# Editing a minibinder against an Actinomycetes carbohydrate-binding protein

The target was a carbohydrate-binding protein from Actinomycetes.

Target sequence: MSQATVATNHTGFTGTGFVDYTNVAGSYVQFSVPVSAAGTYTLKFRYANGSTADRPMAISVNGGTPVTVSFPPTANWDTWATASITVSLTAGTDTVRATATGAAGGPNLDSLDVS

Starting binder sequence: LRVDPTEVSMPVADERGRLYRVRVELKPDGRRVDEVLIPRPGKDAEALFERAAARSPTFAFLYYGLQ

The predicted pose of the binder on its target:
Amino acid sequence: MSQATVATNHTGFTGTGFVDYTNVAGSYVQFSVPVSAAGTYTLKFRYANGSTADRPMAISVNGGTPVTVSFPPTANWDTWATASITVSLTAGTDTVRATATGAAGGPNLDSLDVS
Amino acid sequence: LRVDPTEVSMPVADERGRLYRVRVELKPDGRRVDEVLIPRPGKDAEALFERAAARSPTFAFLYYGLQ
């Protein structure tokens, strides 16, 4: 019999399409971004923030100096919005990390669009 | 270009206040989990993680559900 501990209630890493990776300060979600040419790109984070306060994240590229991006409330945890920032990326695979900076943690992040 | 997460991590604390970090790699097919725990020295780490999993559904999901 395999170890069958119920991971549950409702937040946490459940369901496809979003994951609550940022419950506490210091939690992060990381993306590996393949880029064909160096240049300036727009990063758009799809997120939900059903709380009543902003949940900022520090966005860093390849371990560089982070930039704080605001993730204001959405109507509820089932409502998704986009927060965006422009960054310089190099050709090849760039590492983008979003780290929760507030004591309440960060938003729920679904995905990243790079354009 | 849409990019899904490839790694997630969160800090956890034990009953004695020692800090650990759970790290999970996510593969393109959504499977393959490497749990990277940075325990303080001591033979009680496994018991600690099992107790942490009992108190935190998020940690339990990482510790048990992705092994």

Nothing was measured in a lab: the structures and the effect of every edit are computed predictions.

1. The edit F61R improved predicted affinity over the starting design, the first incumbent. In the binder's second helix, Phe61 had made no lasting contact with the target. Arg61 formed a salt bridge with target Asp110 and hydrogen-bonded to its backbone. The binder also shifted, bringing its Pro57 against target Asn108 and adding hydrogen bonds from its Thr58 to the target's Leu109 backbone and from its Glu7 to target Gln30. The gain may have come from losing the bulky ring and resettling the helix as much as from the new charge pair. F61R was carried forward.

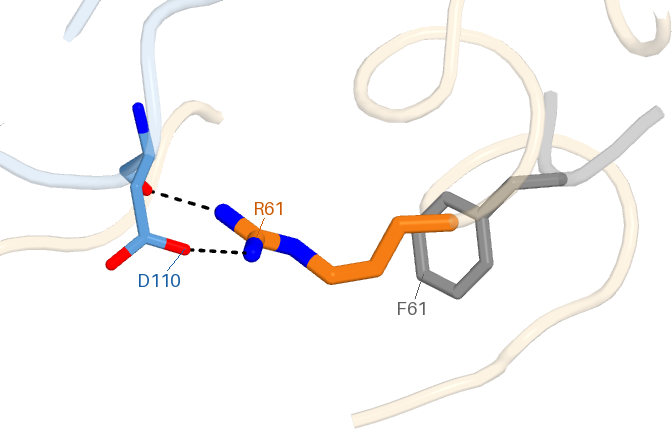
F61R beside target Asp110, with the old side chain in gray, the new one in orange and the target in blue. Only one of the repeated predictions is pictured each time, with dashes for its possible hydrogen bonds; the discussion ignores those that don't recur across predictions.

2. The E7H variant was predicted to bind far more weakly than the incumbent. Glu7, in the binder's second strand, had lain against target Tyr28, hydrogen-bonded to both Tyr28 and Gln30, and paired its backbone with that of Gln30. With histidine there, the binder could not be placed reliably on the target, so there were no new contacts to interpret. A flexible carboxylate plausibly accepts those hydrogen bonds in a way that a stiffer imidazole ring cannot copy. Glu7 stayed.

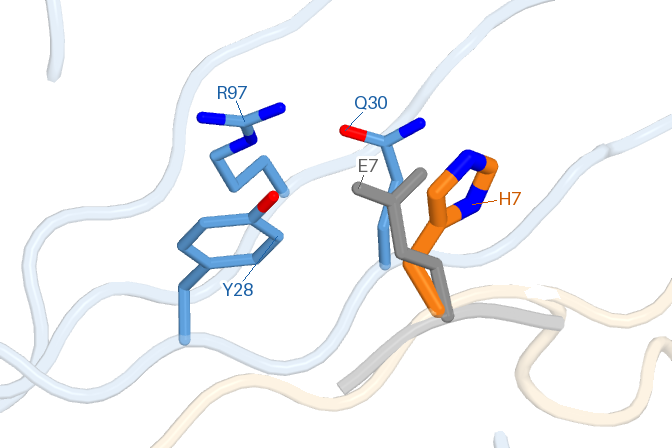
E7H overlaid on the earlier design's pose, with target Tyr28, Gln30 and Arg97.

3. D34A was flagged in the prediction as probably tighter than the incumbent. Asp34, in the binder's fourth strand, had lacked a steady partner. With alanine, the binder moved and residue 34 made backbone-to-backbone hydrogen bonds with target Thr5 and Ala7. Because these bonds belong to the main chain, the side chain's role was probably indirect: aspartate is a poor strand former and costly to remove from water, so a small neutral residue may have let the strands meet. D34A joined F61R in the incumbent.

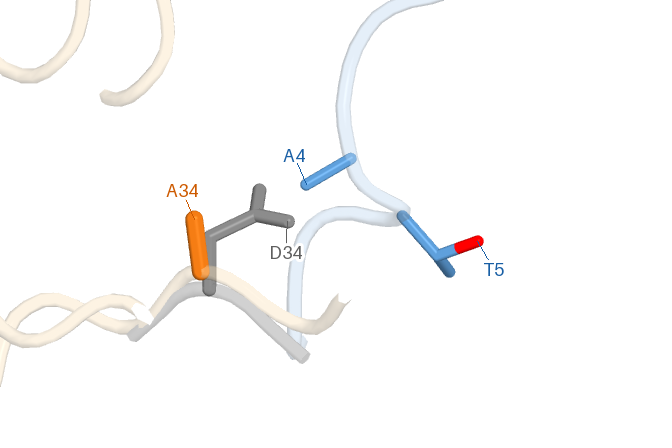
D34A with target Ala4 and Thr5, the old binder overlaid on the new pose.

4. With M10L, the binder was expected to hold the target about as well as before. Methionine at this second-strand position had only grazed target Ser27, and leucine did the same. Elsewhere, binder Arg2 lost its salt bridge to target Asp110 and its hydrogen bond to Ser111, at no evident cost. One sizeable hydrophobic residue seemed able to stand in for another, and the incumbent kept Met10.

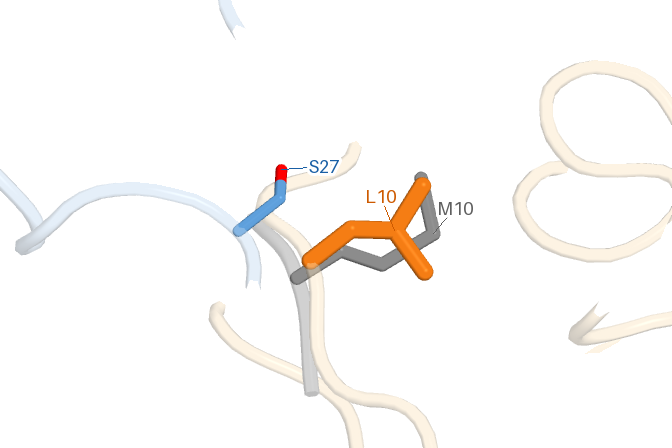
M10L next to target Ser27.

5. For L66V, predicted affinity declined from the incumbent's. Residue 66 sits in a loop at the binder's C-terminal end, and neither leucine nor valine kept up any contact with the target. Binder Thr6 gained a hydrogen bond to the backbone of target Gln30, while binder Pro57 came away from target Asn108. The smaller side chain may have changed how the neighboring helix sat, but nothing at the edited position explained the decline. The edit was dropped.

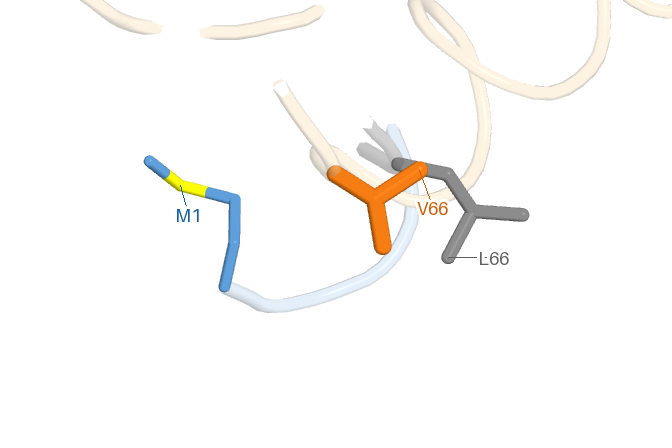
L66V with target Met1.

6. The variant combining D4E and L37I had weaker computed binding than the incumbent. Both positions lie in binder loops. Asp4 had brushed target Phe31, Asp110 and Ser111, and Glu4 brushed only the first two, keeping a negative charge near the acidic Asp110. Binder residue 37 traded a faint touch on target Thr11 for equally faint ones on Thr5, Ala7 and Thr8. The binder's first three residues actually gained packing along target Leu112 to Val114, so the contacts offered no clear cause, and neither edit could be blamed alone. Neither was kept.

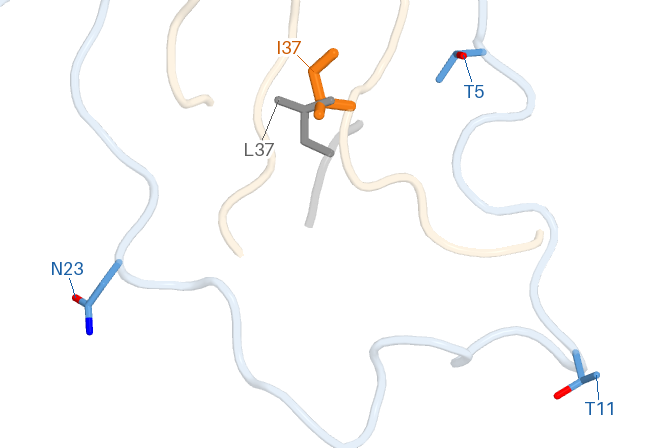
L37I among target Thr5, Thr11 and Asn23.

7. M10S was flagged as probably far looser than the incumbent in the prediction. Ser10 made a hydrogen bond to target Ser27, which methionine had hardly reached, but the pose changed and binder Arg2 ended up near the like charge of target Arg46. Since leucine had been tolerated here, a reasonable inference is that hydrophobic bulk at position 10 helps hold the binder's second strand in place, and that a new hydrogen bond could not make up for its loss. Met10 remained.

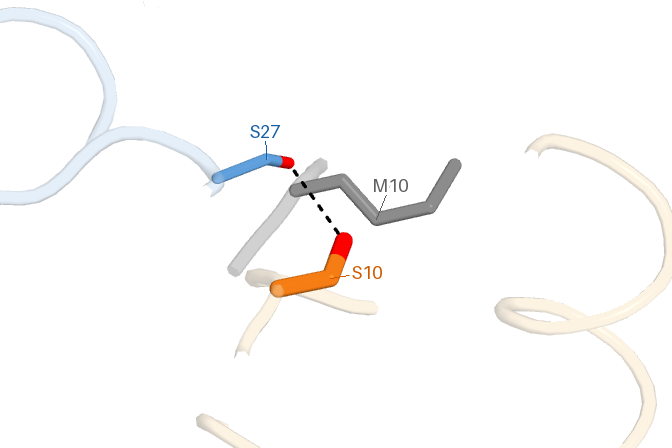
M10S next to target Ser27.

8. With R32V, the prediction was that the binder may well bind just as before. Arg32, in the binder's fourth strand, had rested against target Ala4 and paired its backbone with target Thr5. Val32 held on to neither. Those contacts were apparently dispensable, perhaps because binder Ala34 still tied the strand to the same stretch of target. The incumbent kept Arg32.

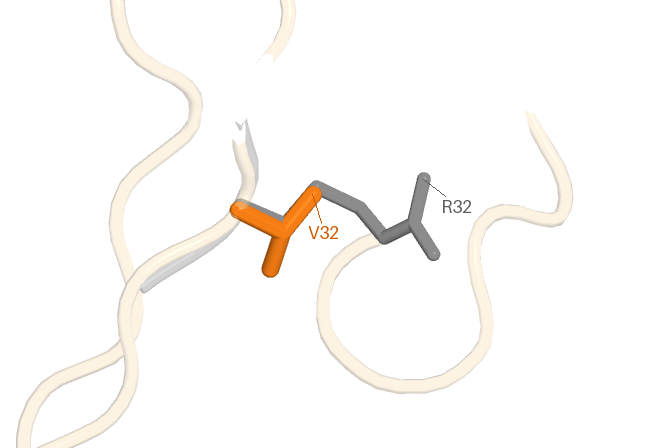
R32V, with the old binder overlaid on the new pose and no target residue near enough to draw.

9. Together, D4L and K43M improved on the incumbent's predicted affinity. In the loop after the binder's first strand, Leu4 packed against target Ser111, which aspartate had only skimmed. Binder Arg2 gave up its bonds to target Asp110 and Ser111 for a salt bridge and packing with Asp113, and binder Leu1 settled against target Val114. Position 43, in another binder loop, had no stable target contact as lysine or methionine. Replacing an acid near target Asp110 with a nonpolar side chain is an appealing explanation, though the pairing left each edit's share unknown. Both were carried forward.

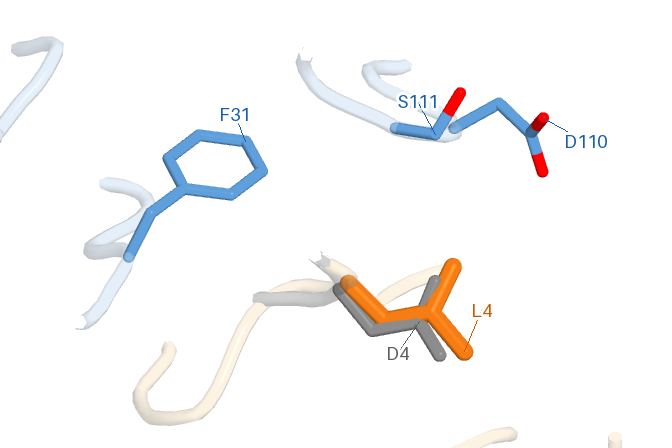
D4L with target Phe31, Asp110 and Ser111.

10. Modelled binding of the variant carrying R2Y and P11Y was weaker than the incumbent's. In the binder's first strand, Tyr2 still lay against target Asp113 but lacked arginine's salt bridge and its packing on Ser111. In the second strand, Tyr11 exchanged proline's contact with target Ser27 for packing on Tyr21 and Val24 and a backbone bond with Thr22. The binder shifted, and its Val3, Leu4 and Leu19 lost their packing on target Leu112, Ser111 and Val24, respectively. The new aromatic contacts seemed not to repay these losses, although either edit could have been responsible. Both were discarded.

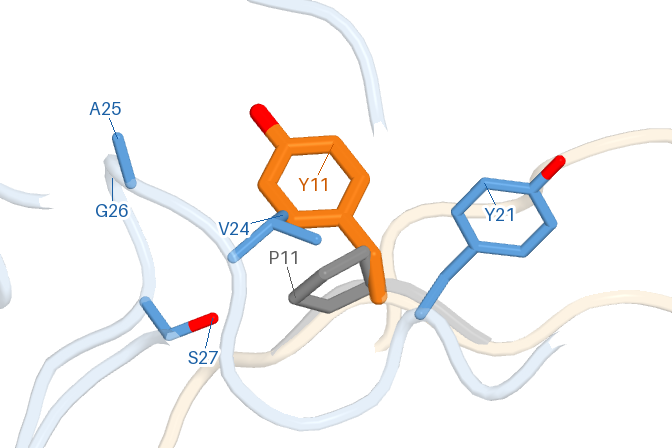
P11Y with target Tyr21 and Val24 through Ser27, the old binder overlaid on the new pose.

11. The pair V3E and L37K came out as probably much looser than the incumbent in the prediction. Val3, in the binder's first strand, had nestled against target Phe31 and Leu112. Glu3 kept the backbone pairing with Leu112 but leaned on target Val33 instead. In its loop, binder Lys37 lost leucine's backbone hydrogen bond to target His10. The pose moved, and binder Arg2, Leu4 and Thr6 also lost contacts. Putting a carboxylate against a hydrophobic patch was a likely cost, but it could not be separated from the effect of L37K. The incumbent stood.

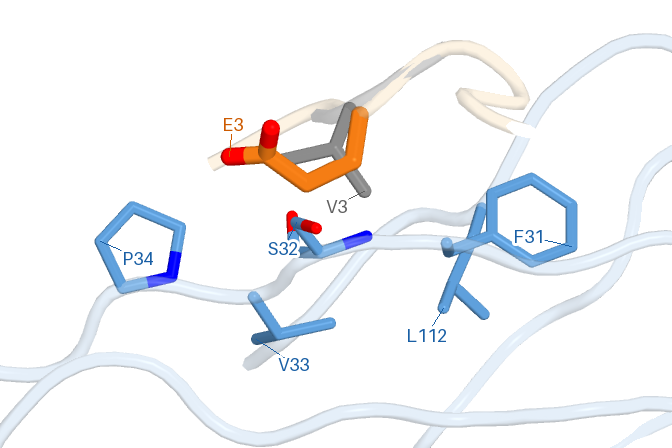
V3E among target Phe31, Ser32, Val33, Pro34 and Leu112.

12. With L4G, the binder was predicted to bind less avidly than the incumbent. Leucine's packing on target Ser111 disappeared, leaving glycine in only glancing contact with target Phe31 and Asp110. As the binder shifted, its Arg21 gained packing on target Gly26, but its Leu19 left target Val24 and its Ala34 lost the backbone bond to target Thr5. Glycine is also uncharged, so this suggested that leucine itself contributes, through packing or by keeping the loop less flexible. Leu4 was retained.

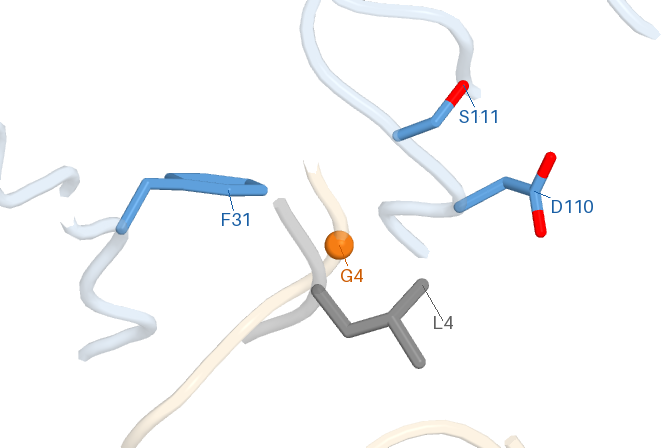
L4G with target Phe31, Asp110 and Ser111.

13. A34S with R61P brought no real departure from the incumbent's predicted affinity. Binder Ser34 kept the backbone pairing with target Thr5 but not Ala7, and Pro61 gave up the helix's bonds to target Asp110. Binder Leu1 and Val8 also lost packing on target Val114 and Val29, respectively. The contacts did not explain such tolerance, especially as proline often disrupts helices. Unless one edit offset the other, the salt bridge was not essential, and the earlier gain from F61R may have owed more to removing phenylalanine. Neither edit was adopted.

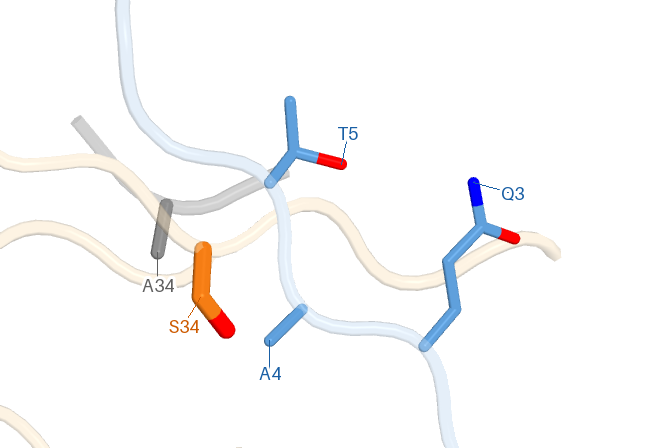
A34S beside target Gln3, Ala4 and Thr5.

14. The L66I variant's computed binding was on par with the incumbent's. Like leucine, isoleucine in the binder's terminal loop found no consistent partner on the target. Isoleucine shares valine's branching near the backbone but matches leucine in size, so the earlier decline with valine more plausibly reflected lost bulk than branching. Leu66 stayed.

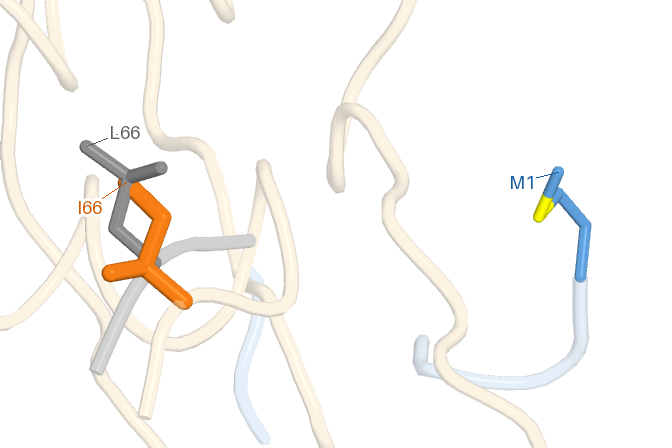
L66I with target Met1.

15. L1R was flagged as probably indistinguishable from the incumbent in predicted binding. At the start of the binder's first strand, Arg1 preserved the backbone pairing with target Val114 and replaced leucine's packing on Pro34 and Val114 with a hydrogen bond to the Pro34 backbone. Binder Arg2 switched from target Asp113 back to Asp110, binder Val3 lost its packing on target Leu112, and binder Glu46 met target Val6. The gains and losses may have cancelled, with the strand pairing mattering more than the side chain. Leu1 was kept.

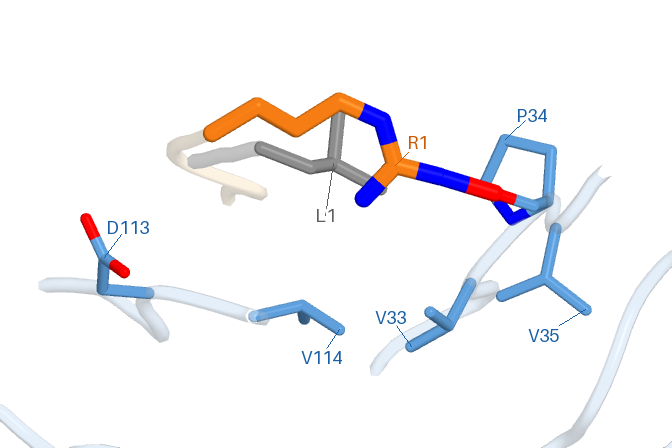
L1R among target Val33, Pro34, Val35, Asp113 and Val114.

16. With E35D, the binder was expected to bind much as the incumbent did. Glu35, in the binder's fourth strand, had packed against target Ala7. The shorter aspartate instead rested on target His10 and hydrogen-bonded to it. This looked like an even exchange of partners with the charge unchanged, and the edit was not carried forward.

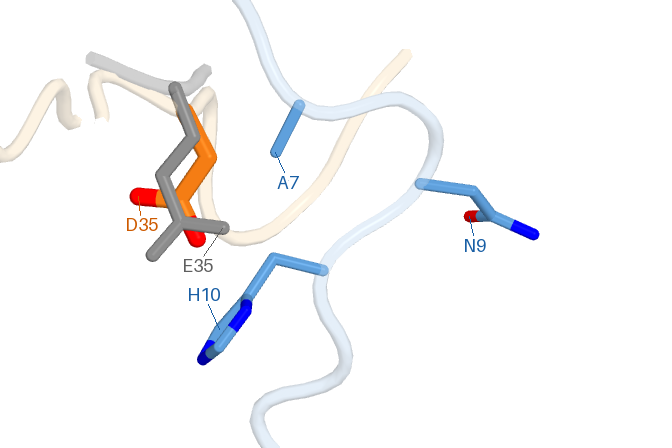
E35D with target Ala7, Asn9 and His10.

17. R61K left predicted affinity essentially level with the incumbent's. From the binder's second helix, lysine maintained the salt bridge to target Asp110 but not arginine's hydrogen bond to its backbone. That bond therefore seemed to add little, consistent with the tolerance for proline here alongside A34S. Arg61 remained.

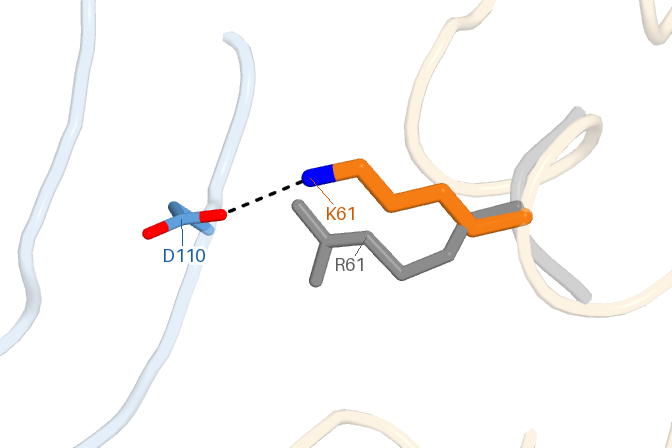
R61K beside target Asp110.

The best design overall was variant 9, which carried F61R, D34A, D4L and K43M. It ranked far above the start in predicted binding, and its interface was modelled with confidence.

Final binder sequence: LRVLPTEVSMPVADERGRLYRVRVELKPDGRRVAEVLIPRPGMDAEALFERAAARSPTFARLYYGLQ

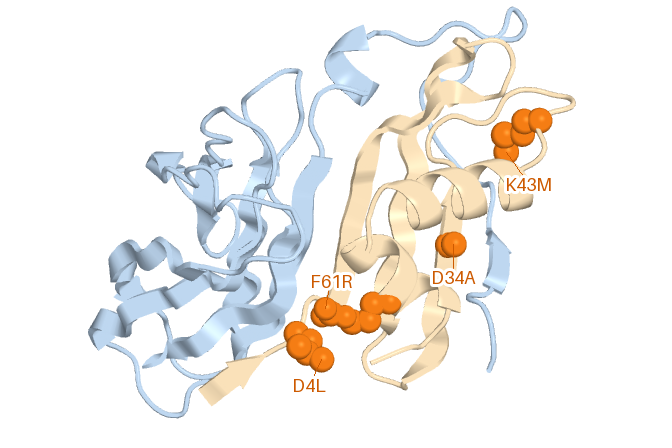
The final complex, with the target in pale blue, the binder in pale orange and the side chains changed from the start as orange spheres.

For this target, the predictions favored a binder that pairs backbones with it along several strands. Binder Leu1 and Val3 paired with target Val114 and Leu112, binder Thr6, Glu7 and Ser9 with target Gln30 and Tyr28, and binder Arg32 and Ala34 with target Thr5 and Ala7. The binder's second helix added contacts along target Asn108 to Asp110.

Among the binder's side chains, single edits supported glutamate at 7, facing target Tyr28 and Gln30, a small neutral residue at 34, and a packing residue such as leucine at 4. They also favored hydrophobic residues of about leucine's size at 10 and 66, although these made little or no contact with the target. Paired edits pointed less firmly to a hydrophobic residue at 3, against target Phe31 and Leu112, and arginine at 2, near target Asp110 and Asp113. Arginine or lysine suited position 61, though the charge may be optional, and positions 1, 32 and 35 tolerated the alternatives tried.

The predictions argued most strongly against histidine at 7, serine at 10 and the combination of V3E with L37K. They also disfavored aspartate at 34, phenylalanine at 61, glycine at 4 and valine at 66, along with the pairs D4E with L37I and R2Y with P11Y. A new contact at the edited position was no guarantee of better predicted binding, so each edit was best judged by what happened across the whole interface.